# Mutating a nanobody against the helical face of an HPt domain

A single histidine stands out on the helical surface examined here, among small residues, hydrophobic side chains and a run of glutamates. The target is an HPt domain-containing protein from the bacterial candidate phyla, and the binder is a 126-residue nanobody. All structures and binding effects are computational predictions, with no experimental measurement behind them.

Target sequence: MNDQALVLDMKDLLRNAGDDRELLDELADTFVEEVPGWIGRLRAAVSSGDTGETFSVAHSLNGAVAFFKAAAVQRAAAELEAMGLAARLDGAPERLDRLEAHLRELVEVLRAAPWRR

Starting nanobody: EVQLVESGGGLVQAGDSLRLSCTASGRTDNIGMTAWFRQAPGKEREFVSVIRLDSGSTDYADSVRGRFSISADSAKNTVYLQMNSLKPEDTAVYYCAVSYFKRLKRPYAPQVYQHWGQGTQVTVSS

The two are predicted to dock like this:
């Protein structure tokens, strides 16, 4: 599998928001504001071996990011979700590092998105 | 995954009251908002009410404001919609939906909700 750079289809996202640019702006801003909290909770859960919390946070993150169709983020979150569900966290810190990197890229893309100007 | 089950629908007469319940199961600890939508035959699904679980703050569609009341019982993972002074135009399938976003200024769009119940029928006869 390759680690492709995050690419968002901005016309598709606007269409998914019902052509409501203000809604799309709000979703992007809200997501950007919540990312540090998701990362912090997820890293704490992985560090302490809390598989239930790992599953719960990864699940909610995957659900929230699905609107943006950010496949790399979704795949990375789903891996941690599955690990939490299976109660096996071997390799989870490395997967969390990849998730965080994908999230930082998504945050940058959302902040720079053309529809926001 | 989160599962949502609505209950409490039925056939009533205009002026009657009903209380709908939406019980969440599964991984519920990160639900930020729970909303009710409704869909009448031949119409688009429309927003009814929302509660933000972190603060308890609520909002309502203008068509139901003053008649409907949304509330939550976190111990039971259940959100209620109390519907008073029902009118025939309230006839619809009522759906509950949840969002992992904790706060949005515009919680009215179905697109911001990630999980939906199967719906419960409310029929109000004159």
């Amino acid at each position: 599998m390759n680690d492709q750079a995050l690419v968002l289809d901005m016309k598709d996202l606007l269409r998914n928001a019902g052509d409501d640019r203000e809604l799309l702006d709000e979703l992007a801003d809200t997501f950007v504001e919540e990312v540090p909290g998701w990362i912090g909770r997820l890293r704490a859960a992985v560090s302490s071996g809390d598989t239930g919390e790992t599953f719960s946070v990864a699940h909610s993150l995957n659900g929230a990011v699905a609107f943006f169709k950010a496949a790399a983020v979704q795949r990375a979150a789903a891996e941690l979700e599955a690990m939490g569900l299976a109660a096996r966290l071997d390799g989870a810190p490395e997967r969390l590092d990849r998730l965080e990197a994908h999230l930082r890229e998504l945050v940058e893309v959302l902040r720079a998105a053309p529809w926001r100007r | 995954e989160v599962q949502l089950v609505e209950s409490g629908g039925g056939l009533v007469q205009a002026g009657d009251s009903l209380r709908l319940s939406c019980t969440a199961s599964g991984r519920t600890d990160n639900i930020g908002m729970t909303a009710w939508f409704r869909q009448a035959p031949g119409k688009e699904r429309e927003f009814v009410s929302v509660i933000r679980l972190d603060s308890g703050s609520t909002d309502y569609a203008d068509s139901v404001r003053g008649r409907f009341s949304i509330s939550a019982d976190s111990a039971k993972n259940t959100v209620y919609l109390q519907m008073n002074s029902l009118k025939p135009e309230d006839t619809a399938v009522y759906y509950c939906a949840v969002s992992y976003f904790k706060r949005l200024k515009r919680p009215y769009a179905p697109q911001v909700y990630q999980h939906w119940g199967q719906g419960t029928q409310v029929t109000v006869s004159s």

Residues are numbered sequentially along each chain, without an antibody numbering scheme. Initially, the binder's CDR1 loop meets target Arg41, Ser56 and Ser60, while CDR3 extends from target Gly63 to the helix bearing Glu22, Glu26 and Glu34. All mutations are in the binder, and each design is built on the running best and compared with it.

## L104I

Binder Leu104, in CDR3, rests against target Glu26, Leu27 and Thr30. With L104I, binding is probably indistinguishable from that of the starting design, which remains the running best. Isoleucine keeps Glu26 and Thr30 but loses Leu27, suggesting some latitude in the shape of this hydrophobic side chain.

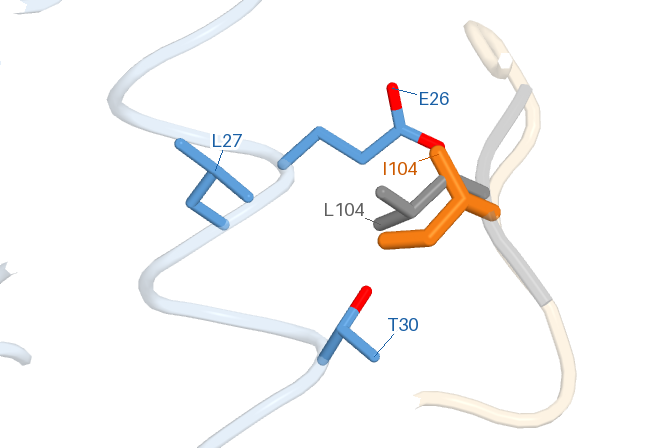
Close-up of L104I with target Glu26, Leu27 and Thr30, showing the old side chain in gray, the new in orange and target residues in blue. Each close-up shows one of several predicted models, with close polar atoms joined by dashes; the text follows the consensus of the predictions, so the two can differ.

## F101L/L104F/Q111E

Binder Phe101 contacts target Leu27, Thr30 and Phe31, Leu104 lies alongside, and Gln111 grazes Asn16, Ala17, Gly18 and Phe67. Per the model, F101L/L104F/Q111E probably lowers affinity, and it is discarded. No reliable binding mode emerges. Reshaping two hydrophobic contacts could be responsible, as could adding negative charge near an acidic target.

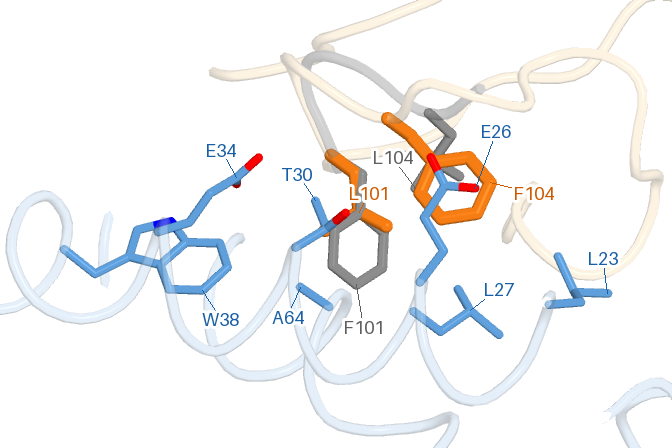
Close-up of L104F and F101L with target residues including Leu27, Thr30, Glu34 and Trp38.

## L104W/R106K

Beyond Leu104, binder Arg106 forms a salt bridge with target Glu22, touches Leu23 and Glu26, and hydrogen-bonds to Glu26 through its backbone. Predicted binding after L104W/R106K is about unchanged, so the starting design stays. Tryptophan retains the leucine's partners, while lysine pairs with Asp20 and Glu22 but gives up Glu26. Preserving hydrophobic cover and positive charge may be sufficient here.

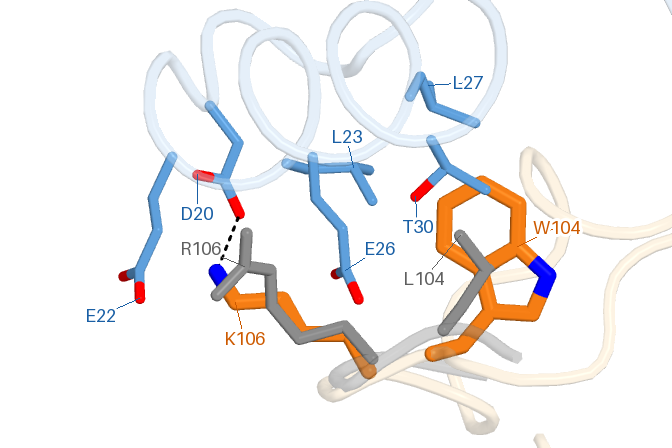
Close-up of R106K and L104W with target residues including Asp20, Glu22, Glu26 and Leu27.

## L104S/K105Q/R106G

These consecutive binder residues all touch target Glu26, with Lys105 and Arg106 hydrogen-bonding to it through their backbones. L104S/K105Q/R106G probably binds far more loosely than the running best and is dropped. The nanobody can no longer be placed with confidence. A hydrophobic side chain and two positive charges disappear together, plausibly stripping away much of what suits this acidic helix.

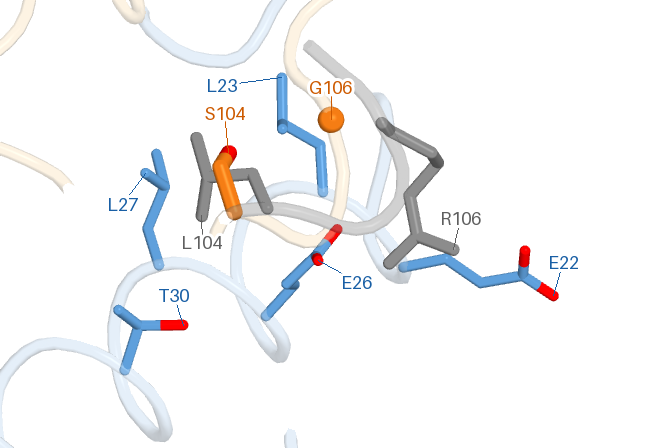
Close-up of R106G and L104S, overlaid on the earlier pose, with target Glu22, Leu23, Glu26, Leu27 and Thr30.

## Y100H/Q111D

Binder Tyr100 lies over target Ser60 and Gly63, whereas Gln111 makes only glancing contact. The model expects Y100H/Q111D to reduce affinity sharply, and neither mutation is kept. The binding geometry becomes uncertain. Histidine may cover this patch less well, or aspartate may be repelled by the target's negative charge.

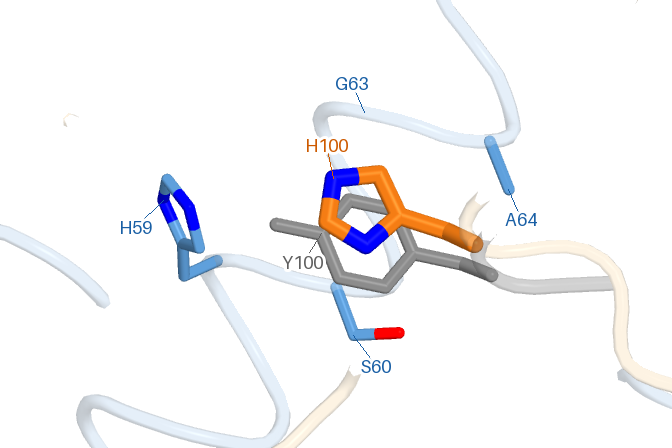
Close-up of Y100H with target His59, Ser60, Gly63 and Ala64.

## V112Y

Binder Val112, late in CDR3, touches target Leu23 and Leu27. Binding after V112Y is tentatively predicted to be unchanged, and valine stays. Tyrosine keeps both leucines and adds a hydrogen bond to Glu26, but binder Phe101 loses Leu27, and Leu104 loses both Glu26 and Leu27. The larger ring seems to take over contacts from its neighbours, with little net gain.

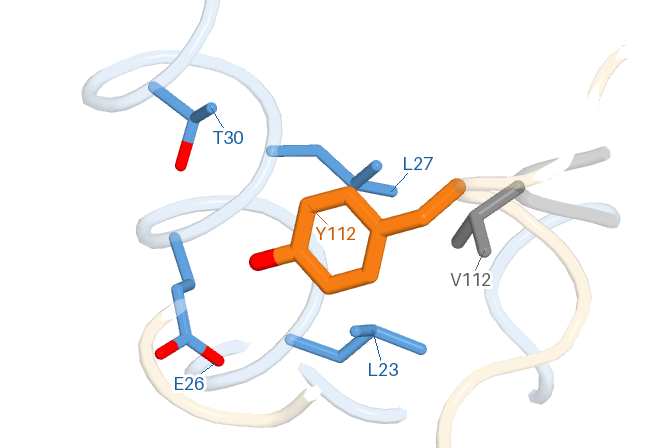
Close-up of V112Y with target Leu23, Glu26, Leu27 and Thr30.

## Y100L

Here the binder's Tyr100, over target Ser60 and Gly63, is mutated alone. Y100L is probably a looser binder than the running best and is set aside. It yields no dependable pose. Glycine leaves the helix surface exposed, and a flat ring probably fits there better than a branched aliphatic chain.

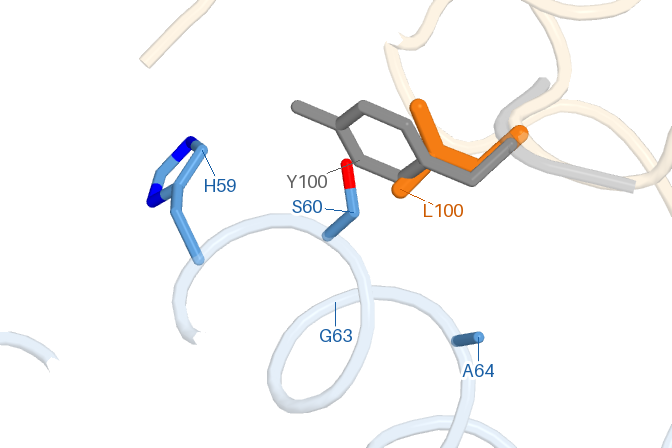
Close-up of Y100L with target His59, Ser60, Gly63 and Ala64.

## N30H/F101L/P107T

Binder Asn30, in CDR1, hydrogen-bonds to target Arg41, Ser56 and Ser60. Phe101 contacts Leu27, Thr30 and Phe31, and Pro107 has no consistent partner. Per the model, N30H/F101L/P107T probably boosts affinity, and it becomes the running best.

His30 keeps the Arg41 hydrogen bond and lies against Ser56, Val57 and Ser60. Leu101 now meets Thr30, Glu34 and Trp38, while Thr107 still makes no lasting contact. Elsewhere, the backbone of binder Arg103 gains a hydrogen bond to Glu34. Broader packing in CDR1 and a reseated CDR3 may both help, but no mutation can be credited alone.

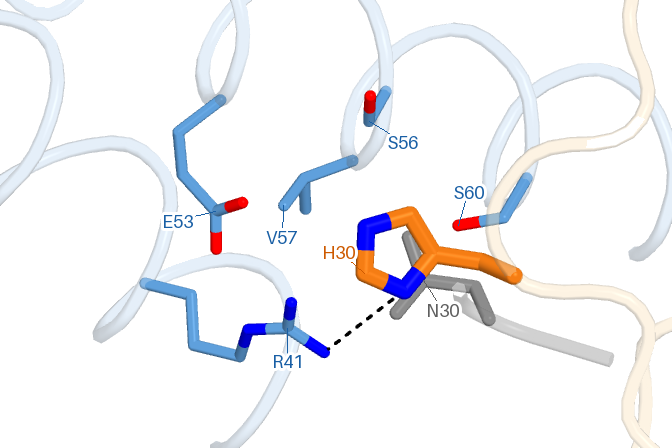
Close-up of N30H with target Arg41, Glu53, Ser56, Val57 and Ser60.

## K105R/V112I

In this background, binder Lys105 bonds to target Glu26 through its backbone, and Val112 touches Leu27. Predicted binding after K105R/V112I is reduced, so the pair is rejected. Both interactions persist, and the contacts do not explain the decline.

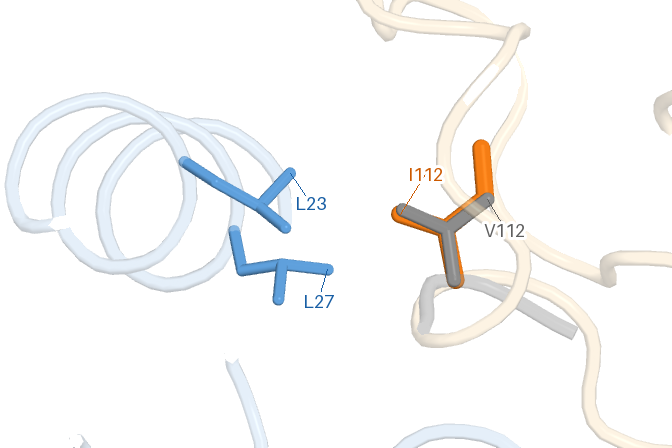
Close-up of V112I with target Leu23 and Leu27.

## Y100N/L104Y/Q111I

Binder Tyr100 now also hydrogen-bonds to target His59. Leu104 covers Glu26, Leu27 and Thr30, and Gln111 contacts Ala17 and Leu23. Y100N/L104Y/Q111I is probably much looser than the running best and goes no further. No convincing complex is predicted. Losing the ring at 100 is a plausible cause, given Y100L, although the other mutations may contribute.

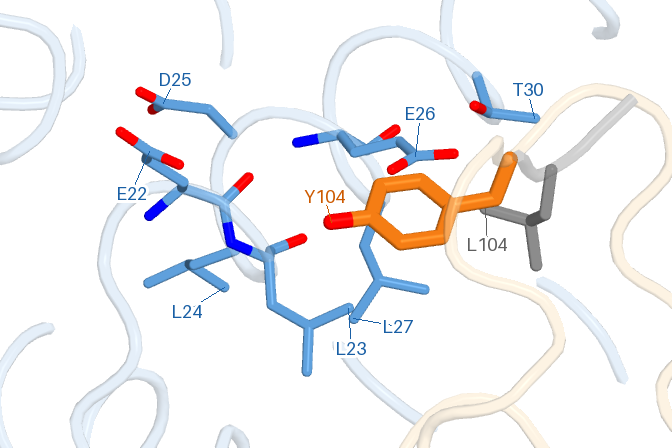
Close-up of L104Y, overlaid on the earlier pose, with target residues including Leu23, Glu26, Leu27 and Thr30.

## Y100W/R106L

Binder Tyr100 sits beside target His59, while Arg106 now forms salt bridges with both Glu22 and Glu26. The model indicates that Y100W/R106L greatly lowers affinity, and it is not retained. The nanobody's position is left unresolved. Tryptophan lacks the tyrosine hydroxyl and may be too bulky, and leucine cannot form salt bridges; either could matter.

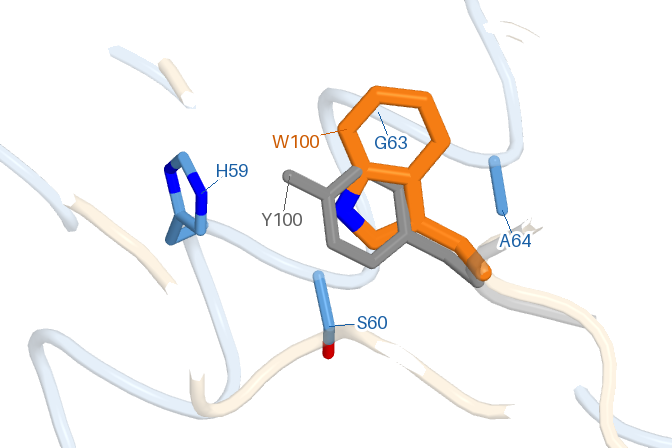
Close-up of Y100W, overlaid on the earlier pose, with target His59, Ser60, Gly63 and Ala64.

## A109I

Binder Ala109, in CDR3, touches target Leu23. Binding after A109I is tentatively predicted to weaken, and alanine stays. Isoleucine still reaches Leu23, but binder Gln111 loses both Ala17 and Leu23. The extra bulk may prop this part of the loop away from the target.

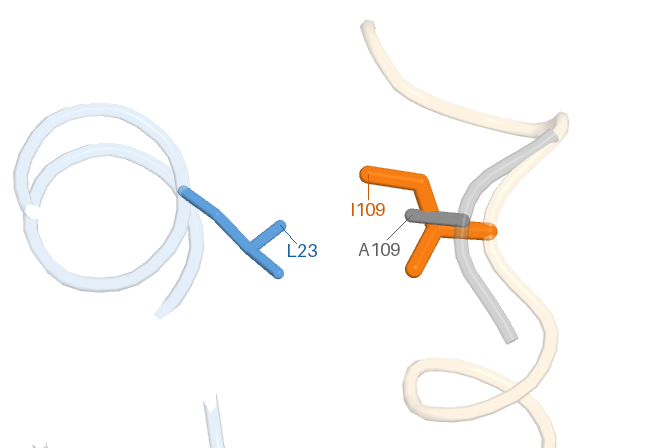
Close-up of A109I with target Leu23.

## L104G

The binder's Leu104, against target Glu26, Leu27 and Thr30, loses its side chain entirely. L104G probably binds far more loosely than the running best and is discarded. The modelled arrangement is unreliable. Since isoleucine and tryptophan were tolerated, the position appears to need hydrophobic substance more than an exact shape, and glycine may also make the loop too flexible.

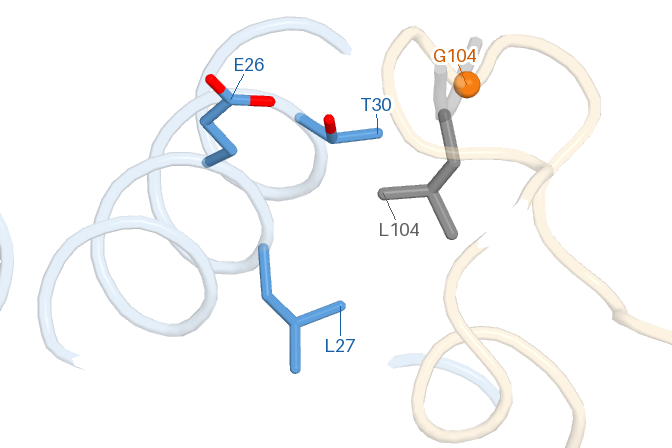
Close-up of L104G with target Glu26, Leu27 and Thr30.

## R103N

Binder Arg103 leans against target Glu34 and hydrogen-bonds to it through the backbone, without forming a salt bridge. Per the model, R103N probably boosts affinity, giving a new running best. Asparagine keeps the backbone bond and adds a side-chain hydrogen bond to Glu34. A short donor in the right place apparently serves this carboxylate better than a long, unpaired positive charge.

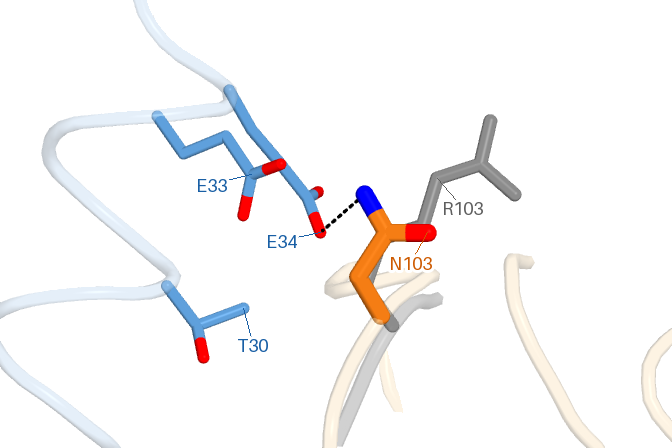
Close-up of R103N with target Thr30, Glu33 and Glu34.

## D29G/L104I

Binder Asp29, in CDR1, sits near the similarly charged target Glu53, and Leu104 contacts Glu26, Leu27 and Thr30. Predicted binding after D29G/L104I is greatly improved, and both mutations are carried forward.

Ile104 keeps the same partners, and Gly29 only brushes Ser56, His59 and Ser60. Its neighbours gain more: binder Arg27 forms a backbone hydrogen bond to His59, while His30 forms one to Ser60 and reaches Glu53. Removing the repulsion probably lets CDR1 settle closer. L104I alone was neutral, which points to D29G, although that comparison used an earlier background.

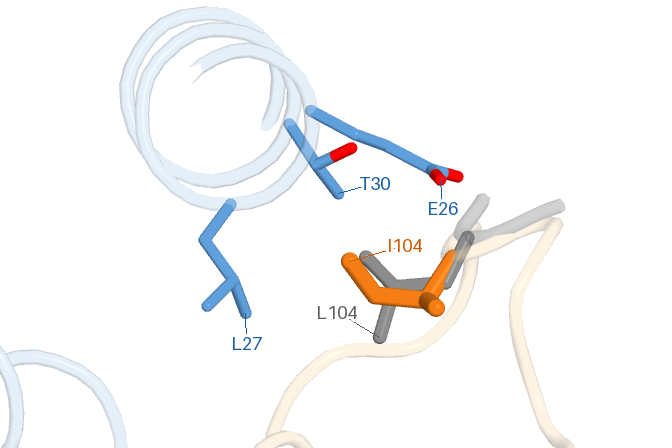
Close-up of L104I with target Glu26, Leu27 and Thr30.

## G29S/I104K

Binder Gly29 skims target Ser56, His59 and Ser60, while Ile104 covers Glu26, Leu27 and Thr30. G29S/I104K is probably far looser than the running best and is rejected. The nanobody adopts a different pose, in which neither new residue holds a stable contact. Lysine may suit the patch around Leu27 poorly despite the nearby glutamate, and serine may hinder the close approach of CDR1.

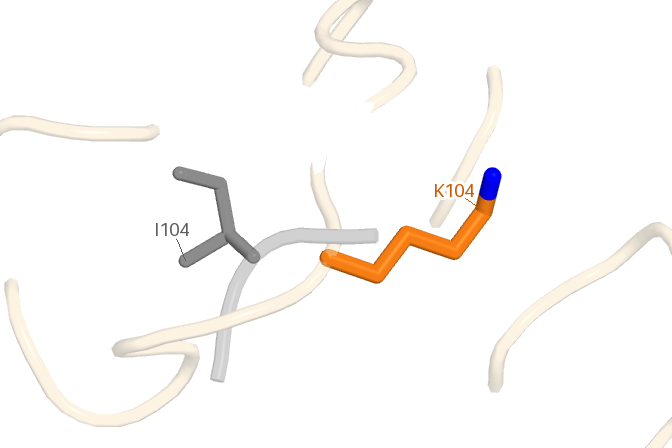
Close-up of I104K, with the two binders overlaid and no target residues drawn.

## The final design

The best design overall carries D29G/N30H/F101L/R103N/L104I/P107T. It is predicted to bind far better than the starting nanobody, with a confidently modelled interface.

Final sequence: EVQLVESGGGLVQAGDSLRLSCTASGRTGHIGMTAWFRQAPGKEREFVSVIRLDSGSTDYADSVRGRFSISADSAKNTVYLQMNSLKPEDTAVYYCAVSYLKNIKRTYAPQVYQHWGQGTQVTVSS

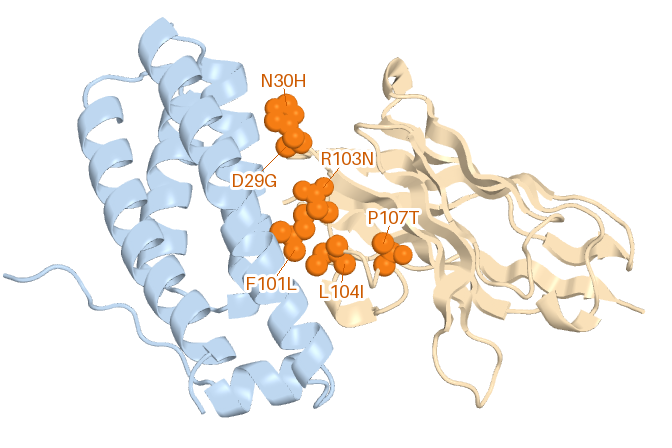
The whole final complex, with the target in pale blue, the binder in pale orange and the side chains that differ from the start as orange spheres.

## What the target asks of a binder

The predictions favor an interface carried by CDR3 positions 100 to 106, supported by CDR1. Binder position 100 is best left as tyrosine, covering target Ser60, Gly63 and Ala64 and hydrogen-bonding to His59. Leucine at 101 fits among target Thr30, Phe31 and Trp38, and position 104 needs a hydrophobic side chain over Leu27 and Thr30.

The target's glutamates are served by asparagine at binder position 103, by backbone hydrogen bonds from 102, 103, 105 and 106, and by a positive side chain at 106. In CDR1, the predictions favor glycine at 29 and histidine at 30, although both arrived with other mutations.

They argue against an acidic residue near target Glu53, replacing binder Tyr100, enlarging Ala109 or removing the side chain at 104. With less certainty, because only combined mutations tested them, they also disfavor polar residues at 104, a neutral residue at 106 and acidic residues at 111.